The target was a DUF86 domain-containing protein: MSRSTPELLSEALVHLELASSYAGVDDLDQLVIDAICMRLSAGIEVLARLDPNARSRLFGGNWQFMWGMRNRIAHGYLMVDSDIVQQTIETDLPDIVRAVKRELSGV

The starting nanobody, numbered sequentially along its chain, was: QLQLVESGGGLVQAGGSLRLSCTASGSTTAMGWFRQGPGKEREFVAYIDVSSGSTYYADSVKGRFTISRDNAKNTLYLQMNSLKSEDTAVYYCAAAQEGSLGPNVWGKGTRVTVSS

Co-folded model of the target and the binder:
């Protein structure tokens, strides 16, 4: 199954924006944190299907840290601090979403 | 609060070697090295996953630099061989804690100058 770069970016964005949306609740309990991590993992998995040069252009060296987090989630390493998840949603995720949106809109 | 302290920077002639160290005060899930050369943006150098030991290198350093970790000392290393003037930079240790999408803790950096 072969998807174009715009299709992959659009699919990843759906997951990433859901993660951001889930973080909008008053209290990040473990159920919400698990849901956020699930969406982040799914989005990163889609981004992993991008050409390596495109990933490097979009994310630089942060790609390795993003992929590392996805692997830890997939292997059951879900002992996350709610403050760290909050920081991720407030600082890291917006930059990732912005990069994806710029790539989608640019030619 | 997790802290990262680098050491090992200095002046070295082209073709020489240096080993950088970074001691972490607490638990990390991934660590890496970044560098910032004069007038340049900070760039990725090397990454290591703490639990699996998987590593990754920027193309510009592959084959010359080796990232490693001593688990007992909670210390990250960067062995830099065959140094070039282009490697002149401030080198930063970076770490990710569980739940972070990128490095969320940074050291203050250690300067490496490679003279021709």
């Amino acid at each position: 199954m072969s998807r174009s770069t715009p299709e992959l970016l659009s699919e990843a964005l759906v997951h990433l924006e859901l993660a951001s949306s889930y973080a909008g609740v008053d209290d990040l309990d473990q159920l919400v944190i698990d849901a956020i991590c699930m969406r982040l993992s799914a989005g990163i998995e889609v981004l992993a299907r991008l050409d390596p040069n495109a990933r490097s252009r979009l994310f630089g060296g942060n790609w390795q840290f993003m992929w590392g987090m996805r692997n830890r989630i997939a292997h059951g390493y879900l002992m996350v601090d709610s403050d760290i998840v909050q920081q991720t949603i407030e600082t890291d995720l917006p930059d990732i979403v912005r990069a994806v949106k710029r790539e989608l809109s640019g030619v | 609060q997790l802290q990262l302290v680098e050491s090992g920077g200095g002046l070295v002639q082209a073709g020489g070697s240096l080993r950088l160290s970074c001691t972490a005060s607490g638990s990390t899930t991934a660590m890496g090295w970044f560098r910032q050369g004069p007038g340049k943006e900070r760039e990725f150098v090397a990454y290591i996953d703490v639990s699996s030991g998987s590593t990754y290198y920027a193309d510009s350093v592959k084959g010359r630099f080796t990232i490693s970790r001593d688990n007992a000392k909670n210390t990250l290393y960067l062995q830099m061989n065959s140094l070039k003037s282009e490697d002149t930079a401030v080198y930063y240790c970076a770490a990710a804690q569980e739940g972070s999408l990128g490095p969320n803790v940074w050291g203050k950096g250690t300067r490496v100058t490679v003279s021709s």

All structures and outcomes here were computed rather than measured, so every statement about binding is a prediction from a modelled interface.

The first candidate changed the binder's Leu101 to Val. The leucine lay against target residues Leu40, Met69, Thr88, Asp92 and Ile96, with a main-chain hydrogen bond to Met66. The variant scored level with the starting design, which remained the baseline. Valine lost only the Leu40 contact, suggesting that a smaller aliphatic side chain was enough here.

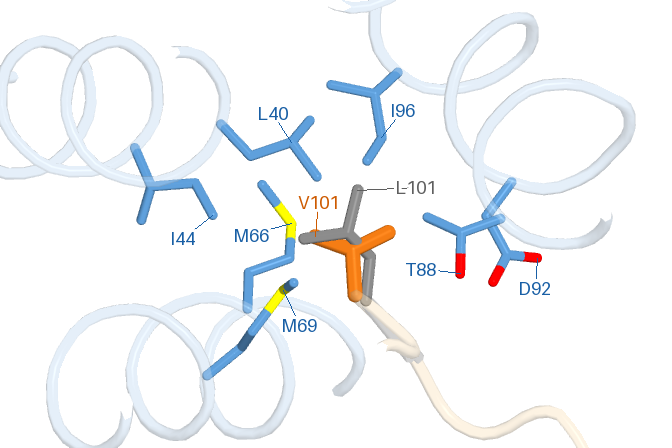
Leu101 to Val, with the old side chain gray, the new one orange and target residues blue, including Leu40, Met69 and Ile96. In every panel, a dashed line is a polar contact in that particular model; only those that persist from model to model count as bonds in the text.

The next mutation, Ala96 to Tyr, replaced a binder residue resting on the target's Phe65. The modelled interface deteriorated sharply. No reliable pose emerged, so the tyrosine's contacts were unknown, but a space suited to a methyl group probably could not take a phenol ring.

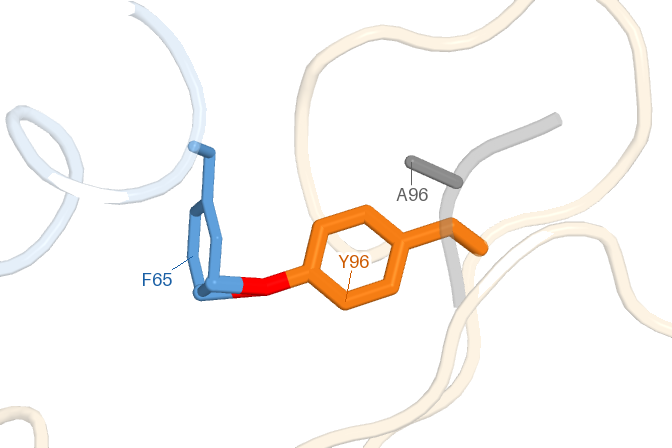
Ala96 to Tyr, shown with the target's Phe65.

Leu101 to Phe returned to the binder leucine that sat among the target's Leu40, Met69 and Ile96. This candidate scored below the baseline. The ring kept the leucine's partners and also pressed against target Ile44 and Met66, while the binder's Glu98 lost touch with target Val80. The extra bulk may have displaced the binder loop, outweighing the added packing.

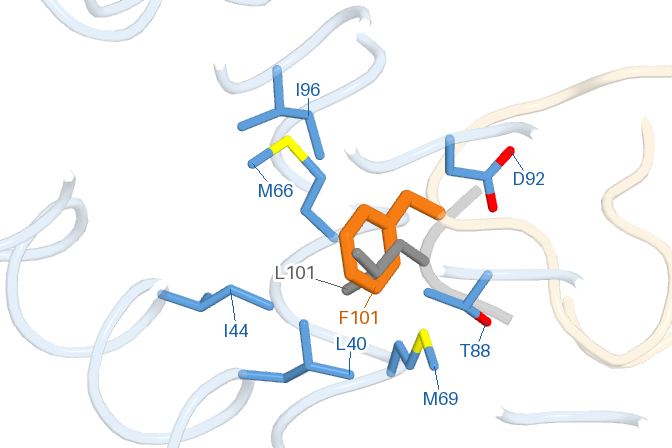
Leu101 to Phe among target residues including Leu40, Ile44, Met66 and Met69.

Gly99 to Lys added a side chain where the binder's backbone hydrogen-bonded to the target's Thr88. The predicted effect was strongly negative. That bond survived and the lysine reached target Ile73 and Val80, but the binder's Glu98 again left Val80. Crowding was a plausible cause, perhaps compounded by placing a charge among nonpolar groups.

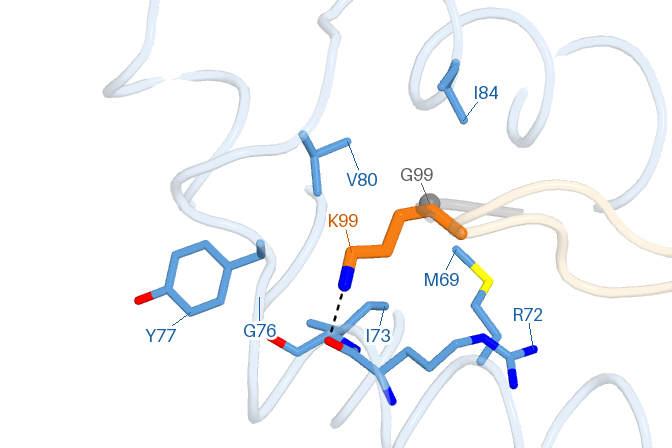
Gly99 to Lys, with target residues including Ile73, Val80 and Ile84.

With Leu101 to Glu, an acid replaced the binder's hydrocarbon contact with target Leu40, Met69 and Ile96. By the model, this candidate was far less likely to bind. It could not be placed on the target with confidence. Most likely, stripping water from a carboxylate in a greasy pocket, near the target's own Asp92, cost too much.

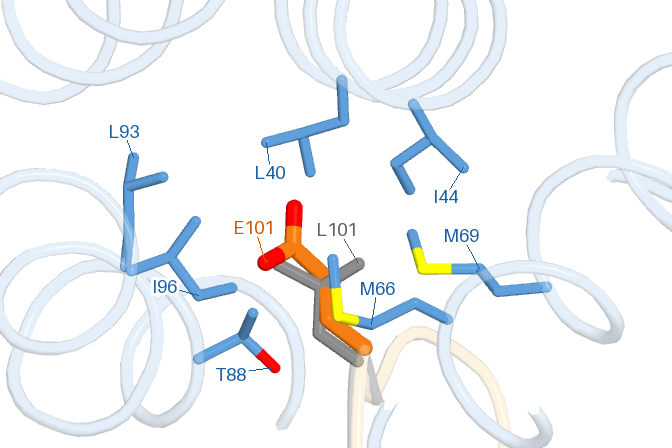
Leu101 to Glu, with target residues including Leu40, Met66, Met69 and Ile96.

Pro103 to Leu altered another binder residue that leaned on the target's Phe65. The candidate scored far below the baseline and gave no trustworthy pose to inspect. Proline restricts the backbone, so its loss may have loosened the loop, although leucine might simply have fitted poorly against the aromatic ring.

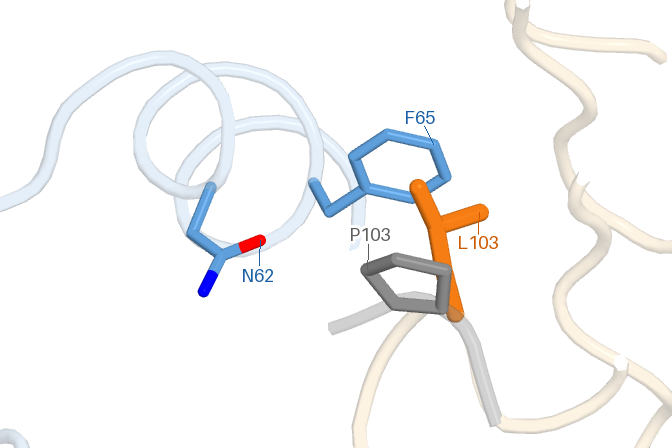
Pro103 to Leu, overlaid on the earlier design's pose, with target Asn62 and Phe65.

Glu98 to Val removed a charge from the binder residue touching the target's Val80. The predicted effect was neutral. Valine contacted target Tyr77 as well as Val80, and new hydrogen bonds joined the binder's Thr29 backbone to target Arg72 and the binder's Asn104 to target Gln87. The contacts did not explain why these gains brought no benefit.

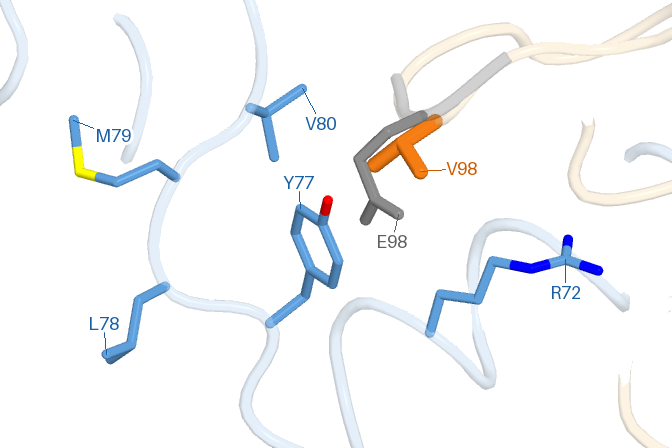
Glu98 to Val, with target residues including Arg72, Tyr77 and Val80.

Tyr56 to Ala removed the ring from a binder residue lying against the target's Gln64. The modelled interface fared about the same. Alanine still touched Gln64, and the binder's Phe44 now did too, so the ring appeared dispensable.

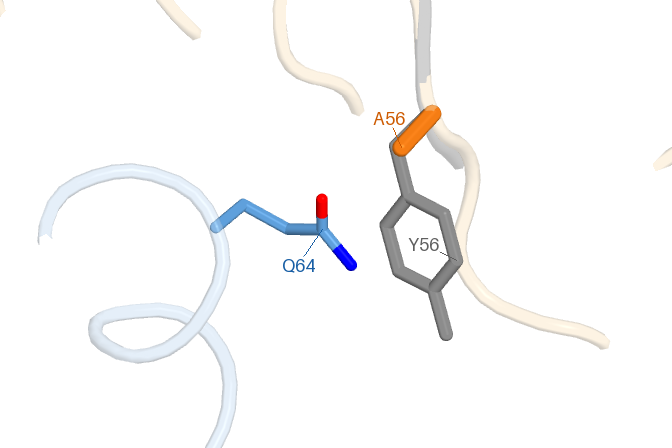
Tyr56 to Ala beside the target's Gln64.

Tyr56 to Arg put a long, positive side chain at that same contact with target Gln64. This candidate also scored about even with the baseline, still the starting design. Arginine added a hydrogen bond to Gln64, and the binder's Phe34, Phe44 and Leu101 picked up target Gly61, Gln64 and Leu93, respectively, while its Gln97 left target Ile84. The new bond may have been worth little more than the bonds to water it replaced.

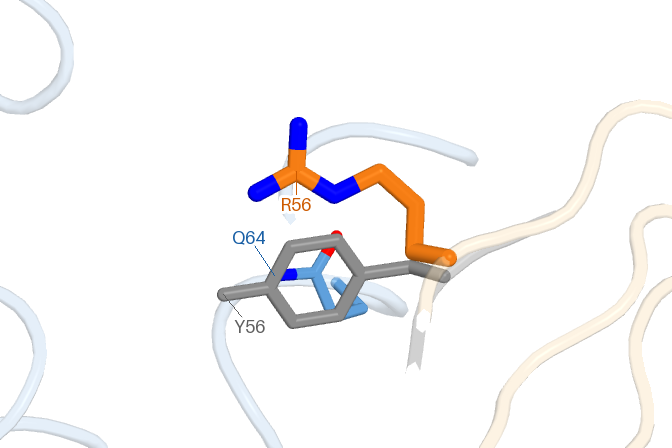
Tyr56 to Arg beside the target's Gln64.

Gly102 to Tyr placed a large ring where the binder had offered only a backbone hydrogen bond to the target's Asp92. The modelled interface improved, and this candidate became the baseline. Tyrosine kept that bond, settled against target Asn62, Met66, Asp92, Asp95 and Ile96, and hydrogen-bonded to Asp95. It probably filled vacant space on the helical surface, with a ring suited to the nonpolar residues and a hydroxyl suited to the acid.

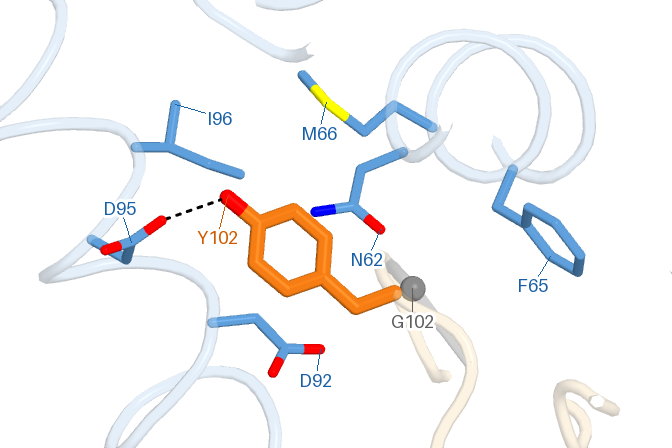
Gly102 to Tyr, with target residues including Asn62, Met66, Asp92, Asp95 and Ile96.

On that background came Ser100 to Arg, at a binder serine that only grazed the target's Met69, Ile84 and Thr88. The predicted effect was positive, and the mutation was carried forward. Arginine lay along target Ile84, hydrogen-bonded to Gln87 and Thr91, and formed a salt bridge with Asp92; the binder's Phe44 also met target Gln64. The gain likely came from reach, as the long side chain delivered a charge and hydrogen-bond donors to partners serine had left unengaged.

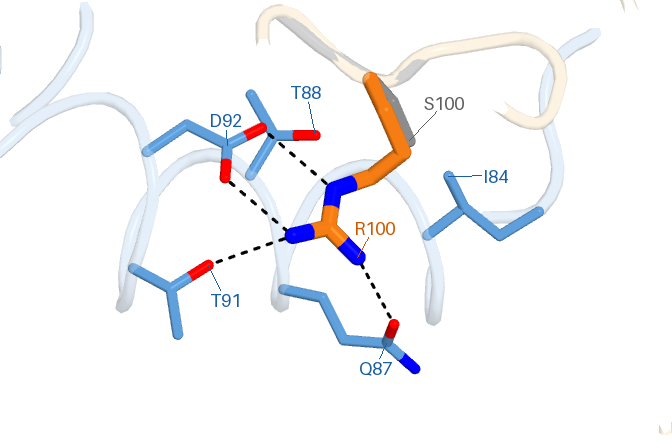
Ser100 to Arg, with target Ile84, Gln87, Thr88, Thr91 and Asp92.

Thr29 to Ala trimmed a binder residue that both touched and hydrogen-bonded to the target's Arg72. By the model, the candidate was more likely to bind, and it took over as the baseline. Alanine kept the contact without the hydrogen bond, and the binder's Glu98 gained a salt bridge to Arg72. Removing the threonine may have freed the arginine to pair with a charged partner.

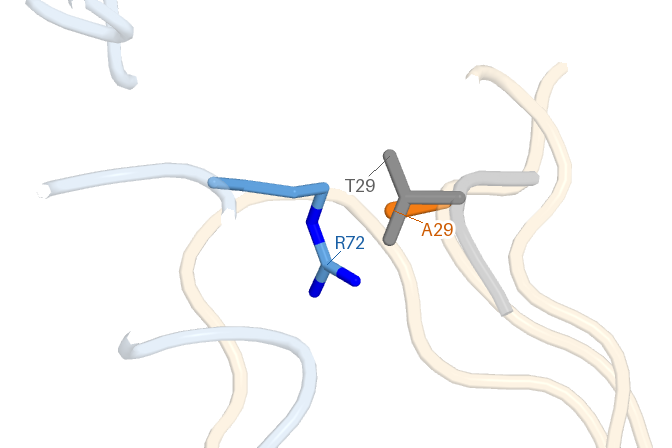
Thr29 to Ala next to the target's Arg72.

Met31 to Val shortened a binder side chain that merely brushed the target's Phe65. The predicted effect was negligible, and methionine stayed. Valine was just as marginal a neighbour of Phe65, which suggested that this position contributed little directly.

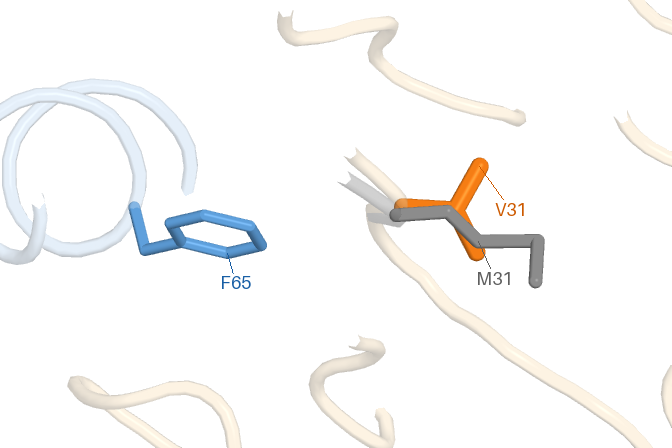
Met31 to Val, shown with the target's Phe65.

Gly99 to Ile put a branched hydrocarbon on the binder residue whose backbone bonded to target Thr88. The modelled interface deteriorated severely. Isoleucine reached target Cys37, Met69, Val80 and Val85, but the backbone bond disappeared. The binder's Glu98 traded its salt bridge to target Arg72 for a backbone hydrogen bond and touched target Ile84. Its Arg100 met target Thr88 but lost the bond to Thr91, and its Leu101 left target Leu40. With charged lysine and nonpolar isoleucine both faring so poorly, the loop probably depended on glycine's small size or backbone freedom.

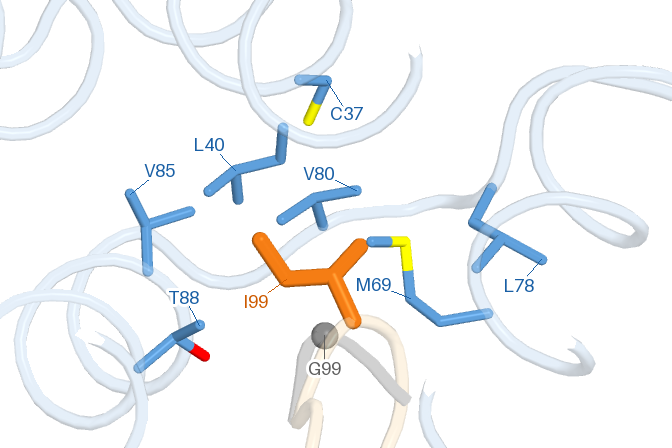
Gly99 to Ile, with target residues including Cys37, Met69, Val80, Val85 and Thr88.

Ala29 to Gly took the methyl group off a binder residue resting against the target's Arg72. The candidate scored on a par with the baseline, so alanine was retained. Glycine hardly reached Arg72, implying that the earlier gain owed more to removing threonine than to alanine's own contact.

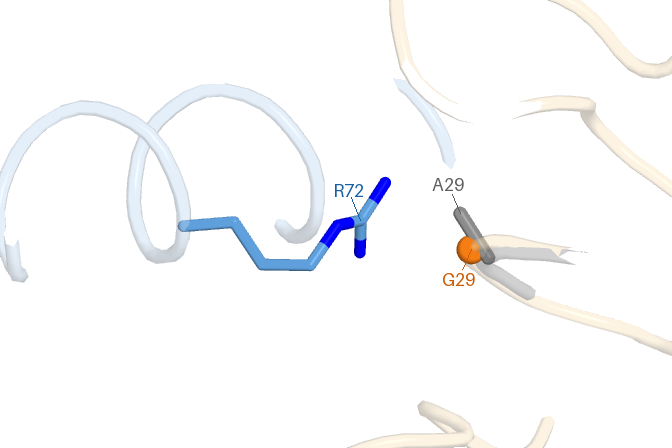
Ala29 to Gly, shown with the target's Arg72.

Tyr56 to Gln exchanged the binder's aromatic neighbour of target Gln64 for an amide. By the model, binding was about as likely as before, and the baseline stood. Glutamine kept the Gln64 contact, as alanine and arginine had, consistent with a tolerant position.

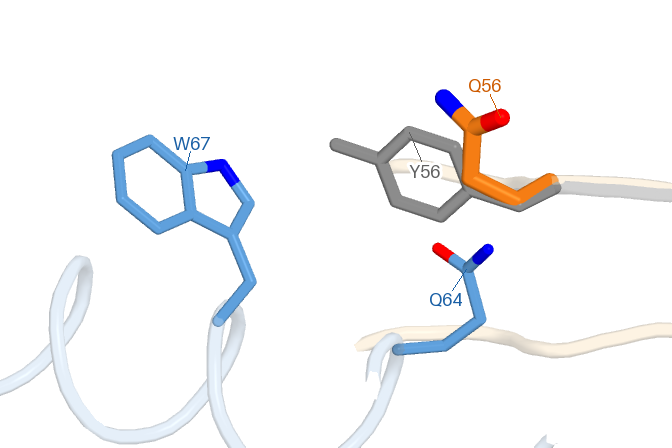
Tyr56 to Gln, with the target's Gln64 and Trp67.

The best design overall combined Gly102 to Tyr, Ser100 to Arg and Thr29 to Ala. It scored far above the starting nanobody, and its interface was predicted with confidence.

Its sequence was: QLQLVESGGGLVQAGGSLRLSCTASGSTAAMGWFRQGPGKEREFVAYIDVSSGSTYYADSVKGRFTISRDNAKNTLYLQMNSLKSEDTAVYYCAAAQEGRLYPNVWGKGTRVTVSS

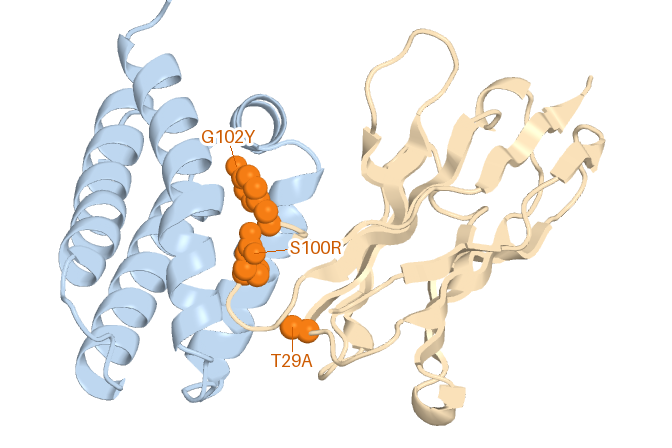
The whole final complex, with the target pale blue, the binder pale orange and the side chains that differ from the start as orange spheres.

Taken together, the predictions favored a binder whose loop from Glu98 to Pro103 fitted closely against the target's helices. They preferred glycine at binder position 99, bonding through its backbone to target Thr88, and arginine at 100, reaching target Gln87, Thr91 and Asp92. Binder position 101 suited a moderate aliphatic residue, leucine or valine, against target Met69 and Ile96, while 102 rewarded a tyrosine that covered target Met66 and bonded to Asp95. Around the target's Phe65, the model favored keeping the binder's compact Ala96 and Pro103; its Ala30, Phe34 and Tyr47 shared that ring but were never varied. At the target's Arg72, a small residue at binder position 29 did best, alongside salt bridges from the binder's Asp49 and Glu98. Binder positions 31 and 56 were indifferent to the substitutions tried.

The predictions argued against a large side chain at binder position 96 or 99, an acid or aromatic ring at 101, and leucine in place of Pro103. Extra contacts alone did not ensure a better modelled interface: the larger side chains that helped found new partners while leaving the existing interactions intact.